Designing a minibinder for precorrin-6B methylase

The target is precorrin-6B methylase from Methanopyri, possibly a single domain of it.

Target sequence: MFNVVDPSDLVTEGVPGPTKPVMKATVLAVLRPRPGERILEIGAGSGSLTLELARAVGPLGRVYAVEGDKEAFRSLERNVRDFCLEDRIEIVRGWAPEALEDVDEVDAAVVSGSERLEEVLLALAERVRRAILLNAVTPETFATAVKALDGWRRSCLCMVWGEGKVLRRGTLFSGMRTSYLALFEPER

Starting binder: MKEAVILSVIDENGKKRNHYFFGKDPKEKREKFLEDVRESMREAGFSEEVIENFIKVLRKALS

The two are predicted to dock like this:
């Protein structure tokens, strides 16, 4: 039986974003992982999003979590084991694009910034059927992706969260954090 | 001090629509912000499913 994930369940009311929970929820909301899907995550880190993707695709789905940093990879391994998700998460040690050589076609991919991003995106374009989601912090990264995935339909959100202090003539923003979320879908 | 968010919806041509929310209250301003974001996302080509999911996340985060 497949689980249906409501991304808003990851958010506690009144918890300001972009916090890690709000950003995870936003990724799930935009990417829309489905029960049974195969999802590729480039730059899995310690696996916080990896675990949520695995929950969303359910026992008949699969998540391929790519991570090249030694410390992050060890944390990823520990977390997957601790949450007993080895049956649906395949951990791939290494750096994209080379780490993708043994990865077959997938339904969707998430990329959270990458050295050699253009090469990574071109390799993903060969493997991804439905959607590539880029999470970036700079407009240059976004521009690289638009160029690399020319011919893919794209939609983008840029979120800036912070504290607002109301002043006599307006609002002063402080503590601002920025995230670009770009969704690329094959046009045809 | 209340939360503040700036949300930019960027379409295929790079056209930006900016949306601002300051503080958690009052509820009426939050709902107007969310409605404007929904319309902007629709115009930018997001599917209704994505829009509904994202609006639910935003509403909960800003509650």
């Amino acid at each position: 039986m497949f689980n249906v994930v409501d991304p808003s369940d990851l958010v506690t009311e009144g918890v300001p974003g972009p916090t890690k929970p709000v950003m995870k929820a936003t990724v799930l909301a935009v990417l829309r992982p489905r029960p049974g899907e195969r999802i590729l995550e480039i730059g899995a880190g310690s696996g916080s999003l990896t675990l949520e993707l695995a929950r969303a695709v359910g026992p008949l789905g699969r998540v391929y979590a790519v991570e090249g940093d030694k410390e992050a990879f060890r944390s990823l391994e520990r977390n997957v084991r601790d949450f007993c998700l080895e049956d649906r998460i395949e951990i791939v040690r290494g750096w994209a694009p080379e780490a993708l050589e043994d990865v077959d076609e997938v339904d969707a991919a998430v990329v959270s910034g990458s050295e050699r991003l253009e090469e990574v995106l071109l390799a993903l374009a060969e493997r991804v059927r439905r959607a590539i989601l880029l999470n970036a912090v700079t407009p240059e990264t976004f521009a690289t992706a638009v160029k690399a995935l020319d011919g893919w339909r794209r939609s983008c959100l840029c979120m800036v969260w912070g504290e607002g202090k109301v002043l006599r003539r307006g609002t002063l923003f402080s503590g601002m954090r920025t995230s670009y979320l770009a969704l690329f879908e094959p046009e045809r | 001090m209340k939360e503040a968010v700036i949300l930019s919806v960027i379409d295929e041509n790079g056209k930006k629509r900016n949306h601002y929310f300051f503080g958690k209250d009052p509820k009426e301003k939050r709902e107007k912000f969310l409605e404007d974001v929904r319309e902007s996302m629709r115009e930018a080509g997001f599917s209704e499913e994505v829009i509904e999911n994202f609006i639910k996340v935003l509403r909960k985060a800003l509650s």

Every structure and binding effect described here is computed, with none measured.

1. Binder E12, in a loop, rests against target R154 and hydrogen-bonds to it through its own backbone, while N53, in the second helix, touches target A29. What do E12D and N53F do together? Result: The mutant is predicted to impair binding greatly, and the starting design remains the incumbent. No reliable bound structure emerges, so the shorter acid and the bulky ring cannot be judged separately.

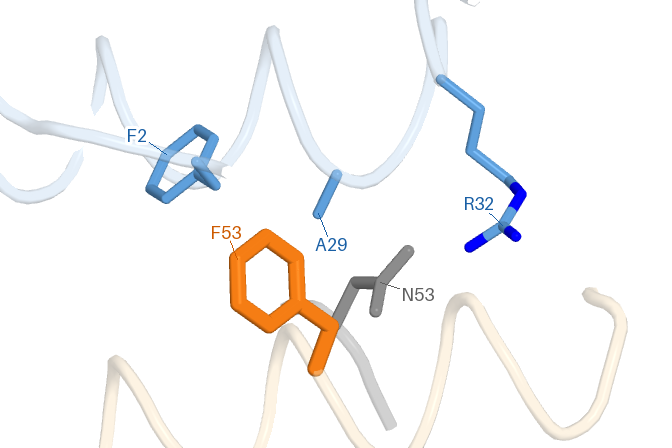
N53F near target F2, A29 and R32, with the old side chain in gray, the new one in orange and target residues in blue. These views use one predicted model apiece and draw its polar contacts as dashes; a bond that most other predictions lack is treated as absent in the text.

2. On the binder's first strand, E3 touches target P16, and in its second helix V57 sits against target P7, S8 and A25. How does a mutant with E3Y and V57Q fare? Result: It is predicted to impair binding severely and has no dependable pose. A longer, polar glutamine may fit poorly among those small residues, though the tyrosine could also be responsible.

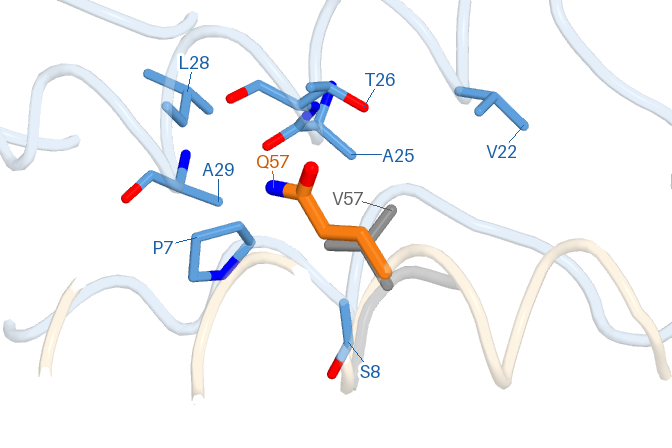
V57Q, laid onto the earlier design's pose, near target P7, S8, V22, A25 and A29.

3. Binder L62, at the end of the second helix, leans on target W161. Does it matter if L62I moves the side chain's branch toward the backbone? Result: The replacement is predicted to impair binding. I62 makes no lasting target contact, and binder K60 loses target V11, although N53 gains target P7. Leucine's shape probably reaches the tryptophan ring more easily.

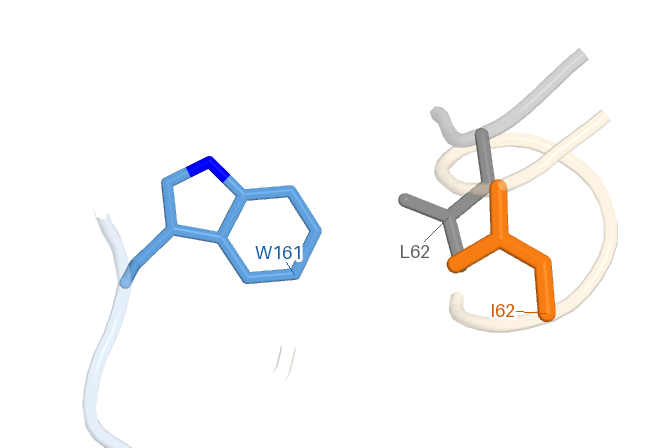
L62I beside target W161.

4. In the binder's first strand, V9 touches target L157, while I10 both packs against target C156 and pairs with its backbone. What follows from V9M with I10V? Result: A large loss of binding is predicted, with no trustworthy pose. Lengthening one side chain and shortening its neighbour may upset the fit between the strands.

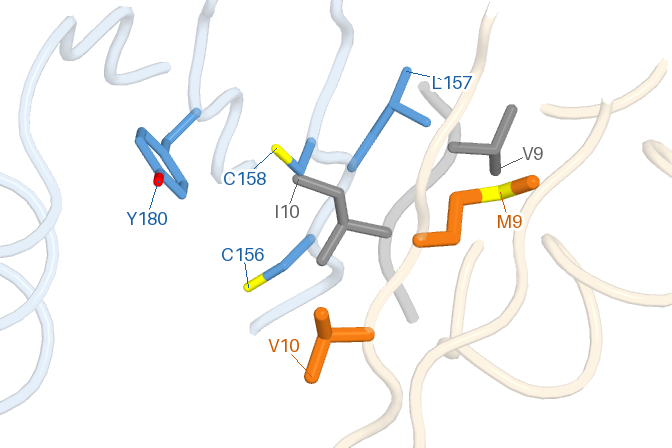
V9M and I10V near target C156, L157, C158 and Y180.

5. Binder I6 forms a backbone hydrogen bond with target V160 and touches target F173. What happens when I6V removes one methyl group? Result: This is predicted to impair binding. V6 keeps both interactions and binder E3 gains a hydrogen bond to target W161, but binder V57 loses target P7 and S8, and K60 also loses that serine. The local contacts do not explain the outcome; the helix may have shifted.

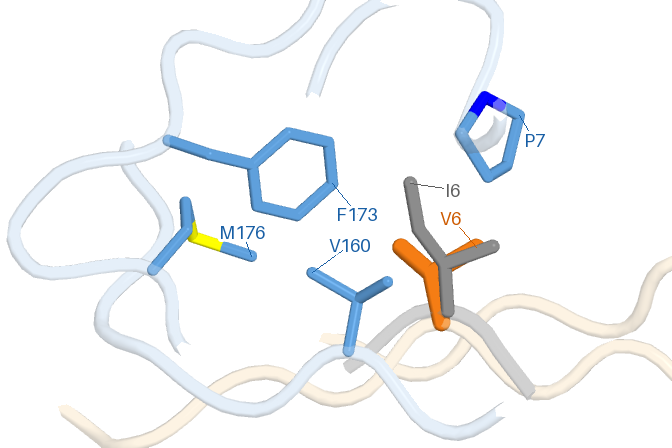
I6V near target P7, V160, F173 and M176.

6. Binder E3 touches target P16, and L7, further along the strand, lies against target L157 and M159. What comes of pairing E3P with L7I? Result: The pair is predicted to impair binding sharply. The model cannot place this mutant with confidence, leaving no contacts to show whether either replacement or their combination is at fault.

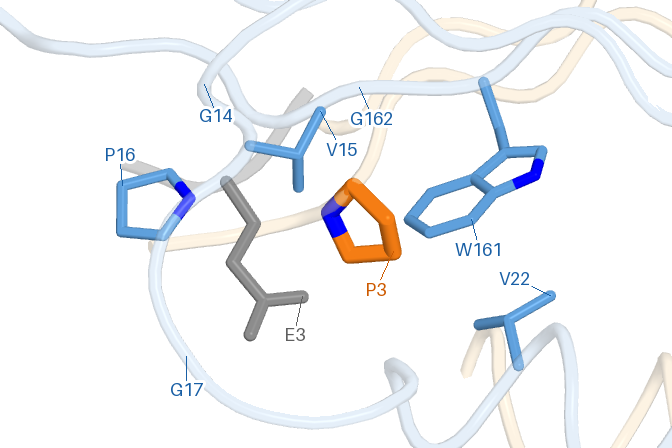
E3P near target P16, V22, W161 and G162.

7. Binder E12 contacts target R154, and A61, late in the second helix, touches target V22. What if E12G and A61G remove both side chains? Result: The mutant is predicted to impair binding greatly and yields no credible complex. Glycine offers little packing surface and makes loops and helices more flexible, which could matter at either site.

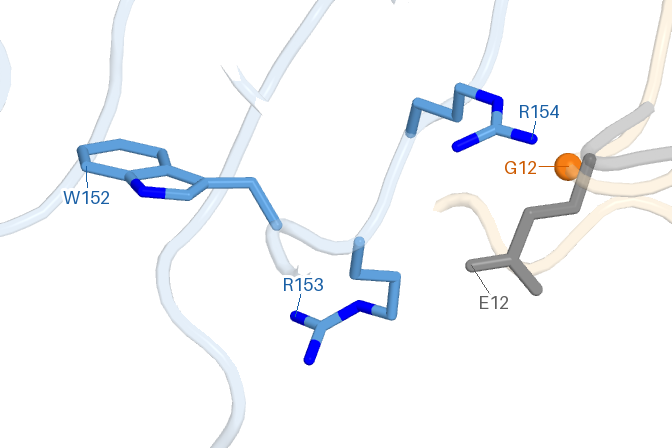
E12G beside target W152, R153 and R154.

8. Strand residue V5 of the binder packs against target W161, and helix residue K56 forms a salt bridge with target D6. How do V5S and K56L affect binding? Result: They are predicted to impair it severely, and the pose is uncertain. Serine offers the tryptophan little nonpolar surface and leucine cannot form a salt bridge, so either could contribute.

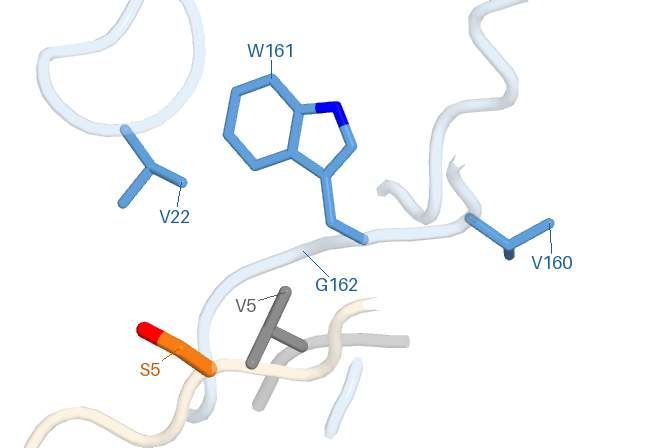
V5S near target V22, V160, W161 and G162.

9. Binder V50, in the second helix, sits against target V30 and R32. With both a nonpolar residue and a positive charge nearby, how does V50E fare? Result: This single replacement is predicted to impair binding greatly, with no convincing pose. The cost of burying a charge beside the target's valine probably outweighs any attraction to its arginine.

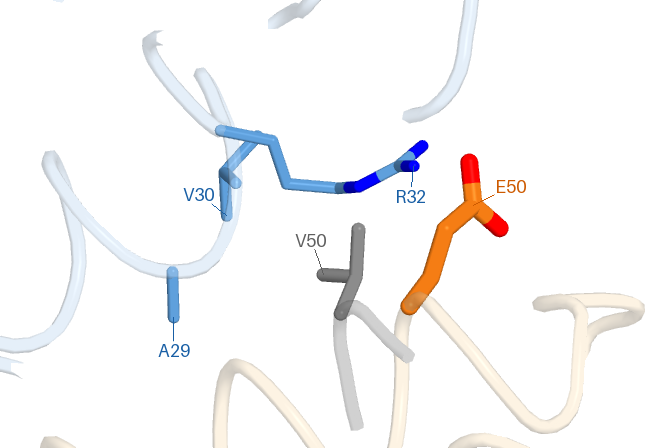
V50E near target A29, V30 and R32.

10. Binder L7 touches target L157 and M159, and binder N53 touches target A29. What do the conservative replacements L7I and N53Q bring? Result: Together they are predicted to impair binding, so the starting design is still the incumbent. Q53 keeps target A29, but I7 reaches only M159. Binder M41 also loses target L157, and V57 loses target P7 and S8. Looser packing may be the cause, though neither replacement is isolated.

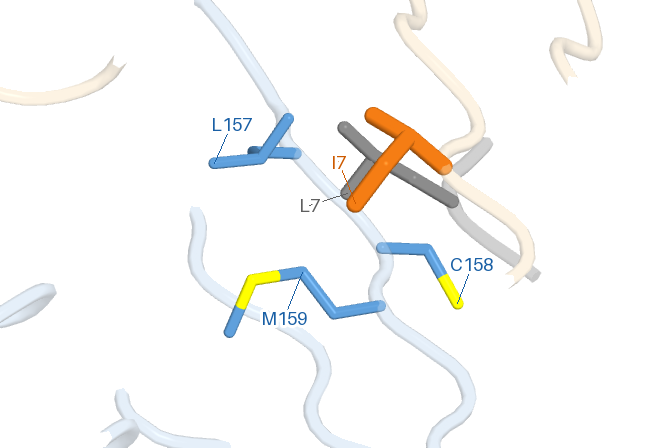
L7I beside target L157, C158 and M159.

11. Binder E12 lies against target R154 and hydrogen-bonds to it through its own backbone. What happens when E12Q swaps the acid for a neutral amide of similar size? Result: The replacement is predicted to improve binding greatly, and this mutant becomes the incumbent. Q12 keeps the existing hydrogen bond and adds one to the backbone of target R154. Elsewhere, binder N53 bonds to the backbone of target A29, while M41 loses target L157. Glutamine can donate a side-chain hydrogen bond, which charged glutamate cannot, and this probably helps secure the end of the strand.

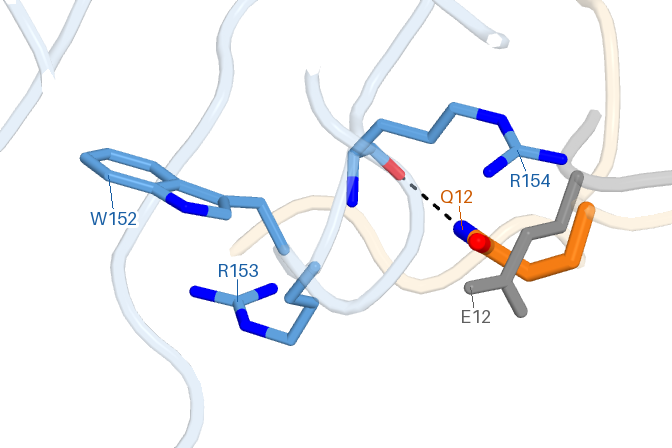
E12Q beside target W152, R153 and R154.

12. In the incumbent, binder E3 touches target W161, and V50 meets target V30 and R32. What do E3P and V50I do on this background? Result: They are predicted to improve binding, and both are carried forward. P3 only grazes target G162, E163 and G164, while I50 keeps the valine's partners. Isoleucine may fill that nonpolar spot better, or proline may steady the backbone; the contacts do not settle which.

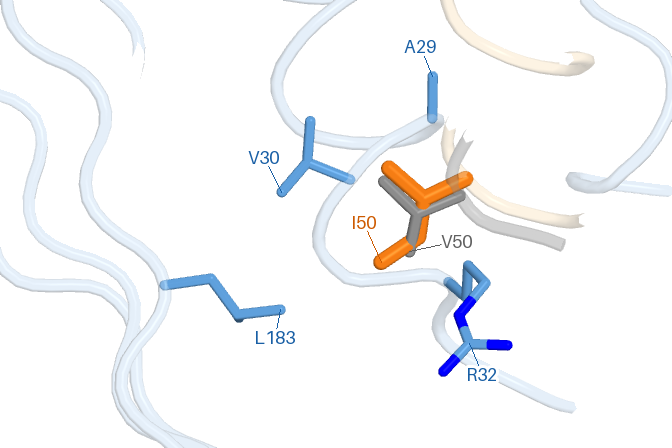
V50I near target A29, V30, R32 and L183.

13. Binder I10 now packs against target F142 and C156 and still pairs with the C156 backbone. What is the effect of I10V alone? Result: It is predicted to impair binding greatly. V10 keeps both interactions with C156 but no longer reaches F142. Binder E49 loses its salt bridge to target R34 and L58 loses target W161, although M41 regains target L157. Isoleucine's extra methyl group seems to anchor the strand against the target's phenylalanine.

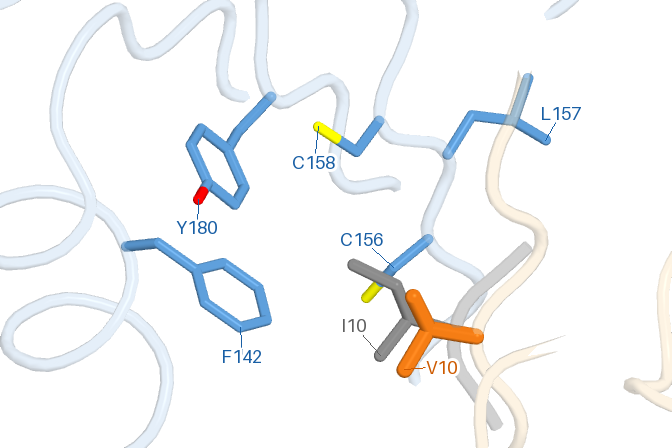
I10V near target F142, C156, L157, C158 and Y180.

14. Binder F46, in the loop before the second helix, covers target S155, C156 and L157. How does F46E change things? Result: Binding is predicted to suffer heavily, and no reliable pose remains. A flexible, charged side chain is probably a poor substitute for a broad ring on this uncharged stretch of strand.

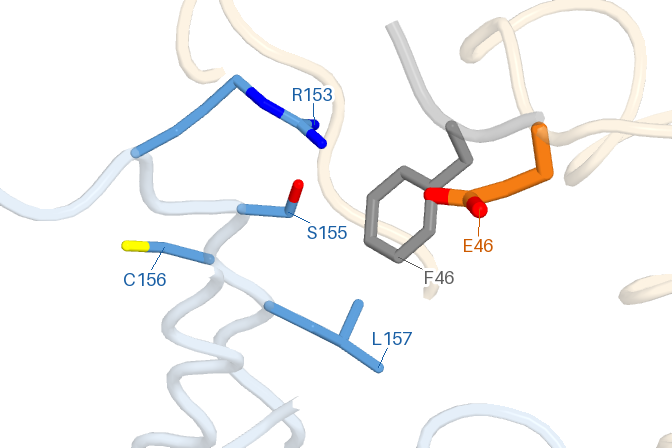
F46E near target R153, S155, C156 and L157.

15. From the second helix, binder F54 contacts target T26, L157 and M159, bridging a helix and a strand. What does F54D do? Result: The mutant is predicted to impair binding greatly and cannot be placed with confidence. Aspartate likely leaves a cavity while putting a charge in largely nonpolar surroundings.

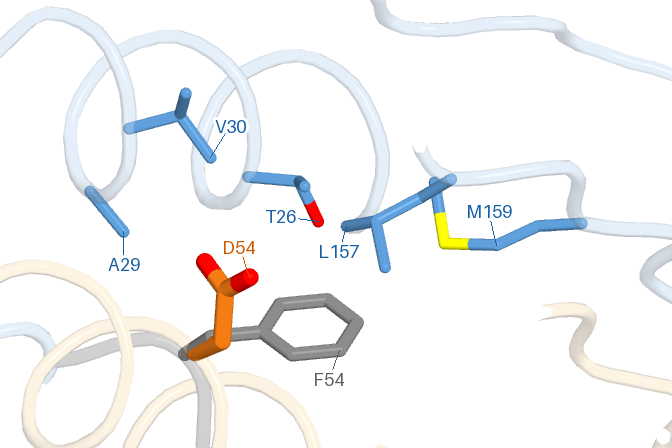
F54D, laid onto the earlier design's pose, near target T26, A29, V30, L157 and M159.

16. Binder A4 pairs with the backbone of target G162 and touches target F173, while L7 contacts target L157 and M159. What comes of A4L with L7I? Result: The mutant is predicted to improve binding and becomes the incumbent. L4 keeps the alanine's interactions and also reaches target M176, whereas I7 touches only M159. Binder I10 gains target L157 and F22 gains target G164 and V166, while I6 loses target F173 and Q12 no longer packs against target R154. Leucine's longer reach is a plausible cause, but its effect cannot be separated from that of L7I.

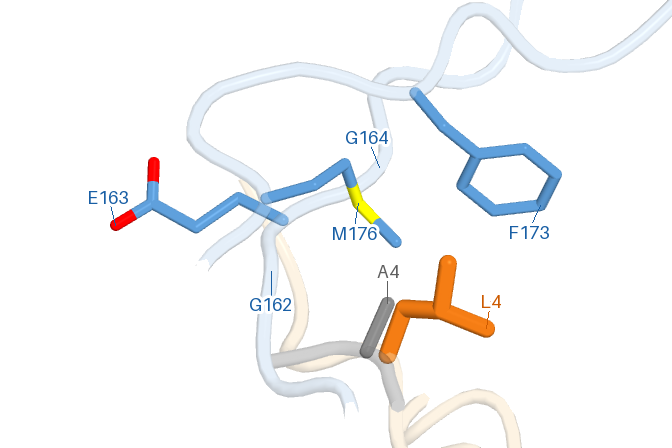
A4L near target G162, E163, G164, F173 and M176.

17. Binder K2 makes a backbone hydrogen bond with target G164, and N53 touches target A29. How do the more hydrophobic K2Y and N53I fare? Result: They are predicted to impair binding. Y2 keeps the hydrogen bond and adds target V166, I53 touches target P7, A29 and R32, and binder K56 gains target S8. However, binder F22 loses target G164 and V166. The tyrosine may displace F22, so new contacts need not mean a better fit.

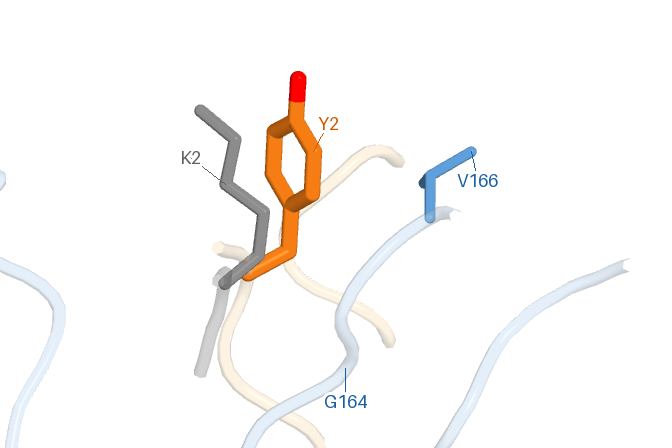
K2Y beside target G164 and V166.

18. Binder I10 now packs against target F142, C156, L157 and Y180, and I50 against target V30 and R32. What happens when I10V and I50V shorten both? Result: The pair is predicted to impair binding greatly, and the incumbent stays. V50 keeps its partners, but V10 retains only C156. Lost packing at position 10 is the likelier cause, since I10V alone is also very costly in mutant 13.

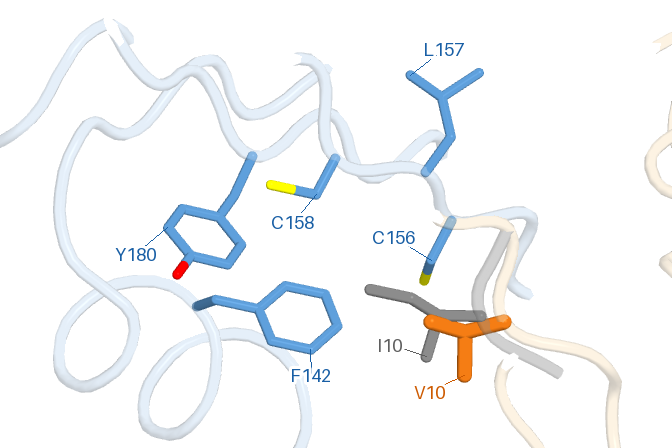
I10V near target F142, C156, L157, C158 and Y180.

The best design overall is mutant 16, which carries E3P, A4L, L7I, E12Q and V50I. It has a confidently modelled interface and is predicted to bind far better than the starting design.

Final binder: MKPLVIISVIDQNGKKRNHYFFGKDPKEKREKFLEDVRESMREAGFSEEIIENFIKVLRKALS

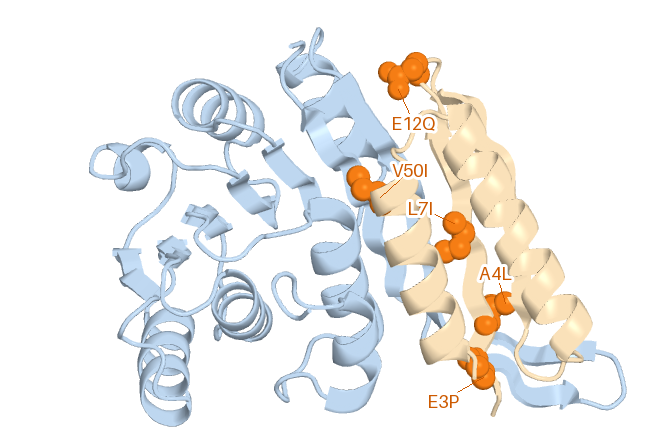
The whole final complex, with the target in pale blue, the binder in pale orange and side chains that differ from the start as orange spheres.

The predictions favor a binder strand that pairs with the target's backbone from G164 to R154, through binder positions 2, 4, 6, 8, 10 and 12. The clearest preferences are glutamine at 12, for hydrogen bonding to target R154, and isoleucine at 10, for reaching target F142. Isoleucine also beats valine at 6. Leucine at 4 fits against target F173 and M176, although, like P3, I7 and I50, it is supported only in combination.

Beside that strand, the predictions favor nonpolar cover from the binder: F46 over target S155 to L157, F54 between target T26 and M159, a branched hydrophobic residue at 50 against target V30, and leucine at 62 against target W161. Binder E49 and K60 supply salt bridges in the final model. The changes to avoid are acids at binder positions 46, 50 and 54, valine at 6 or 10, and isoleucine at 62.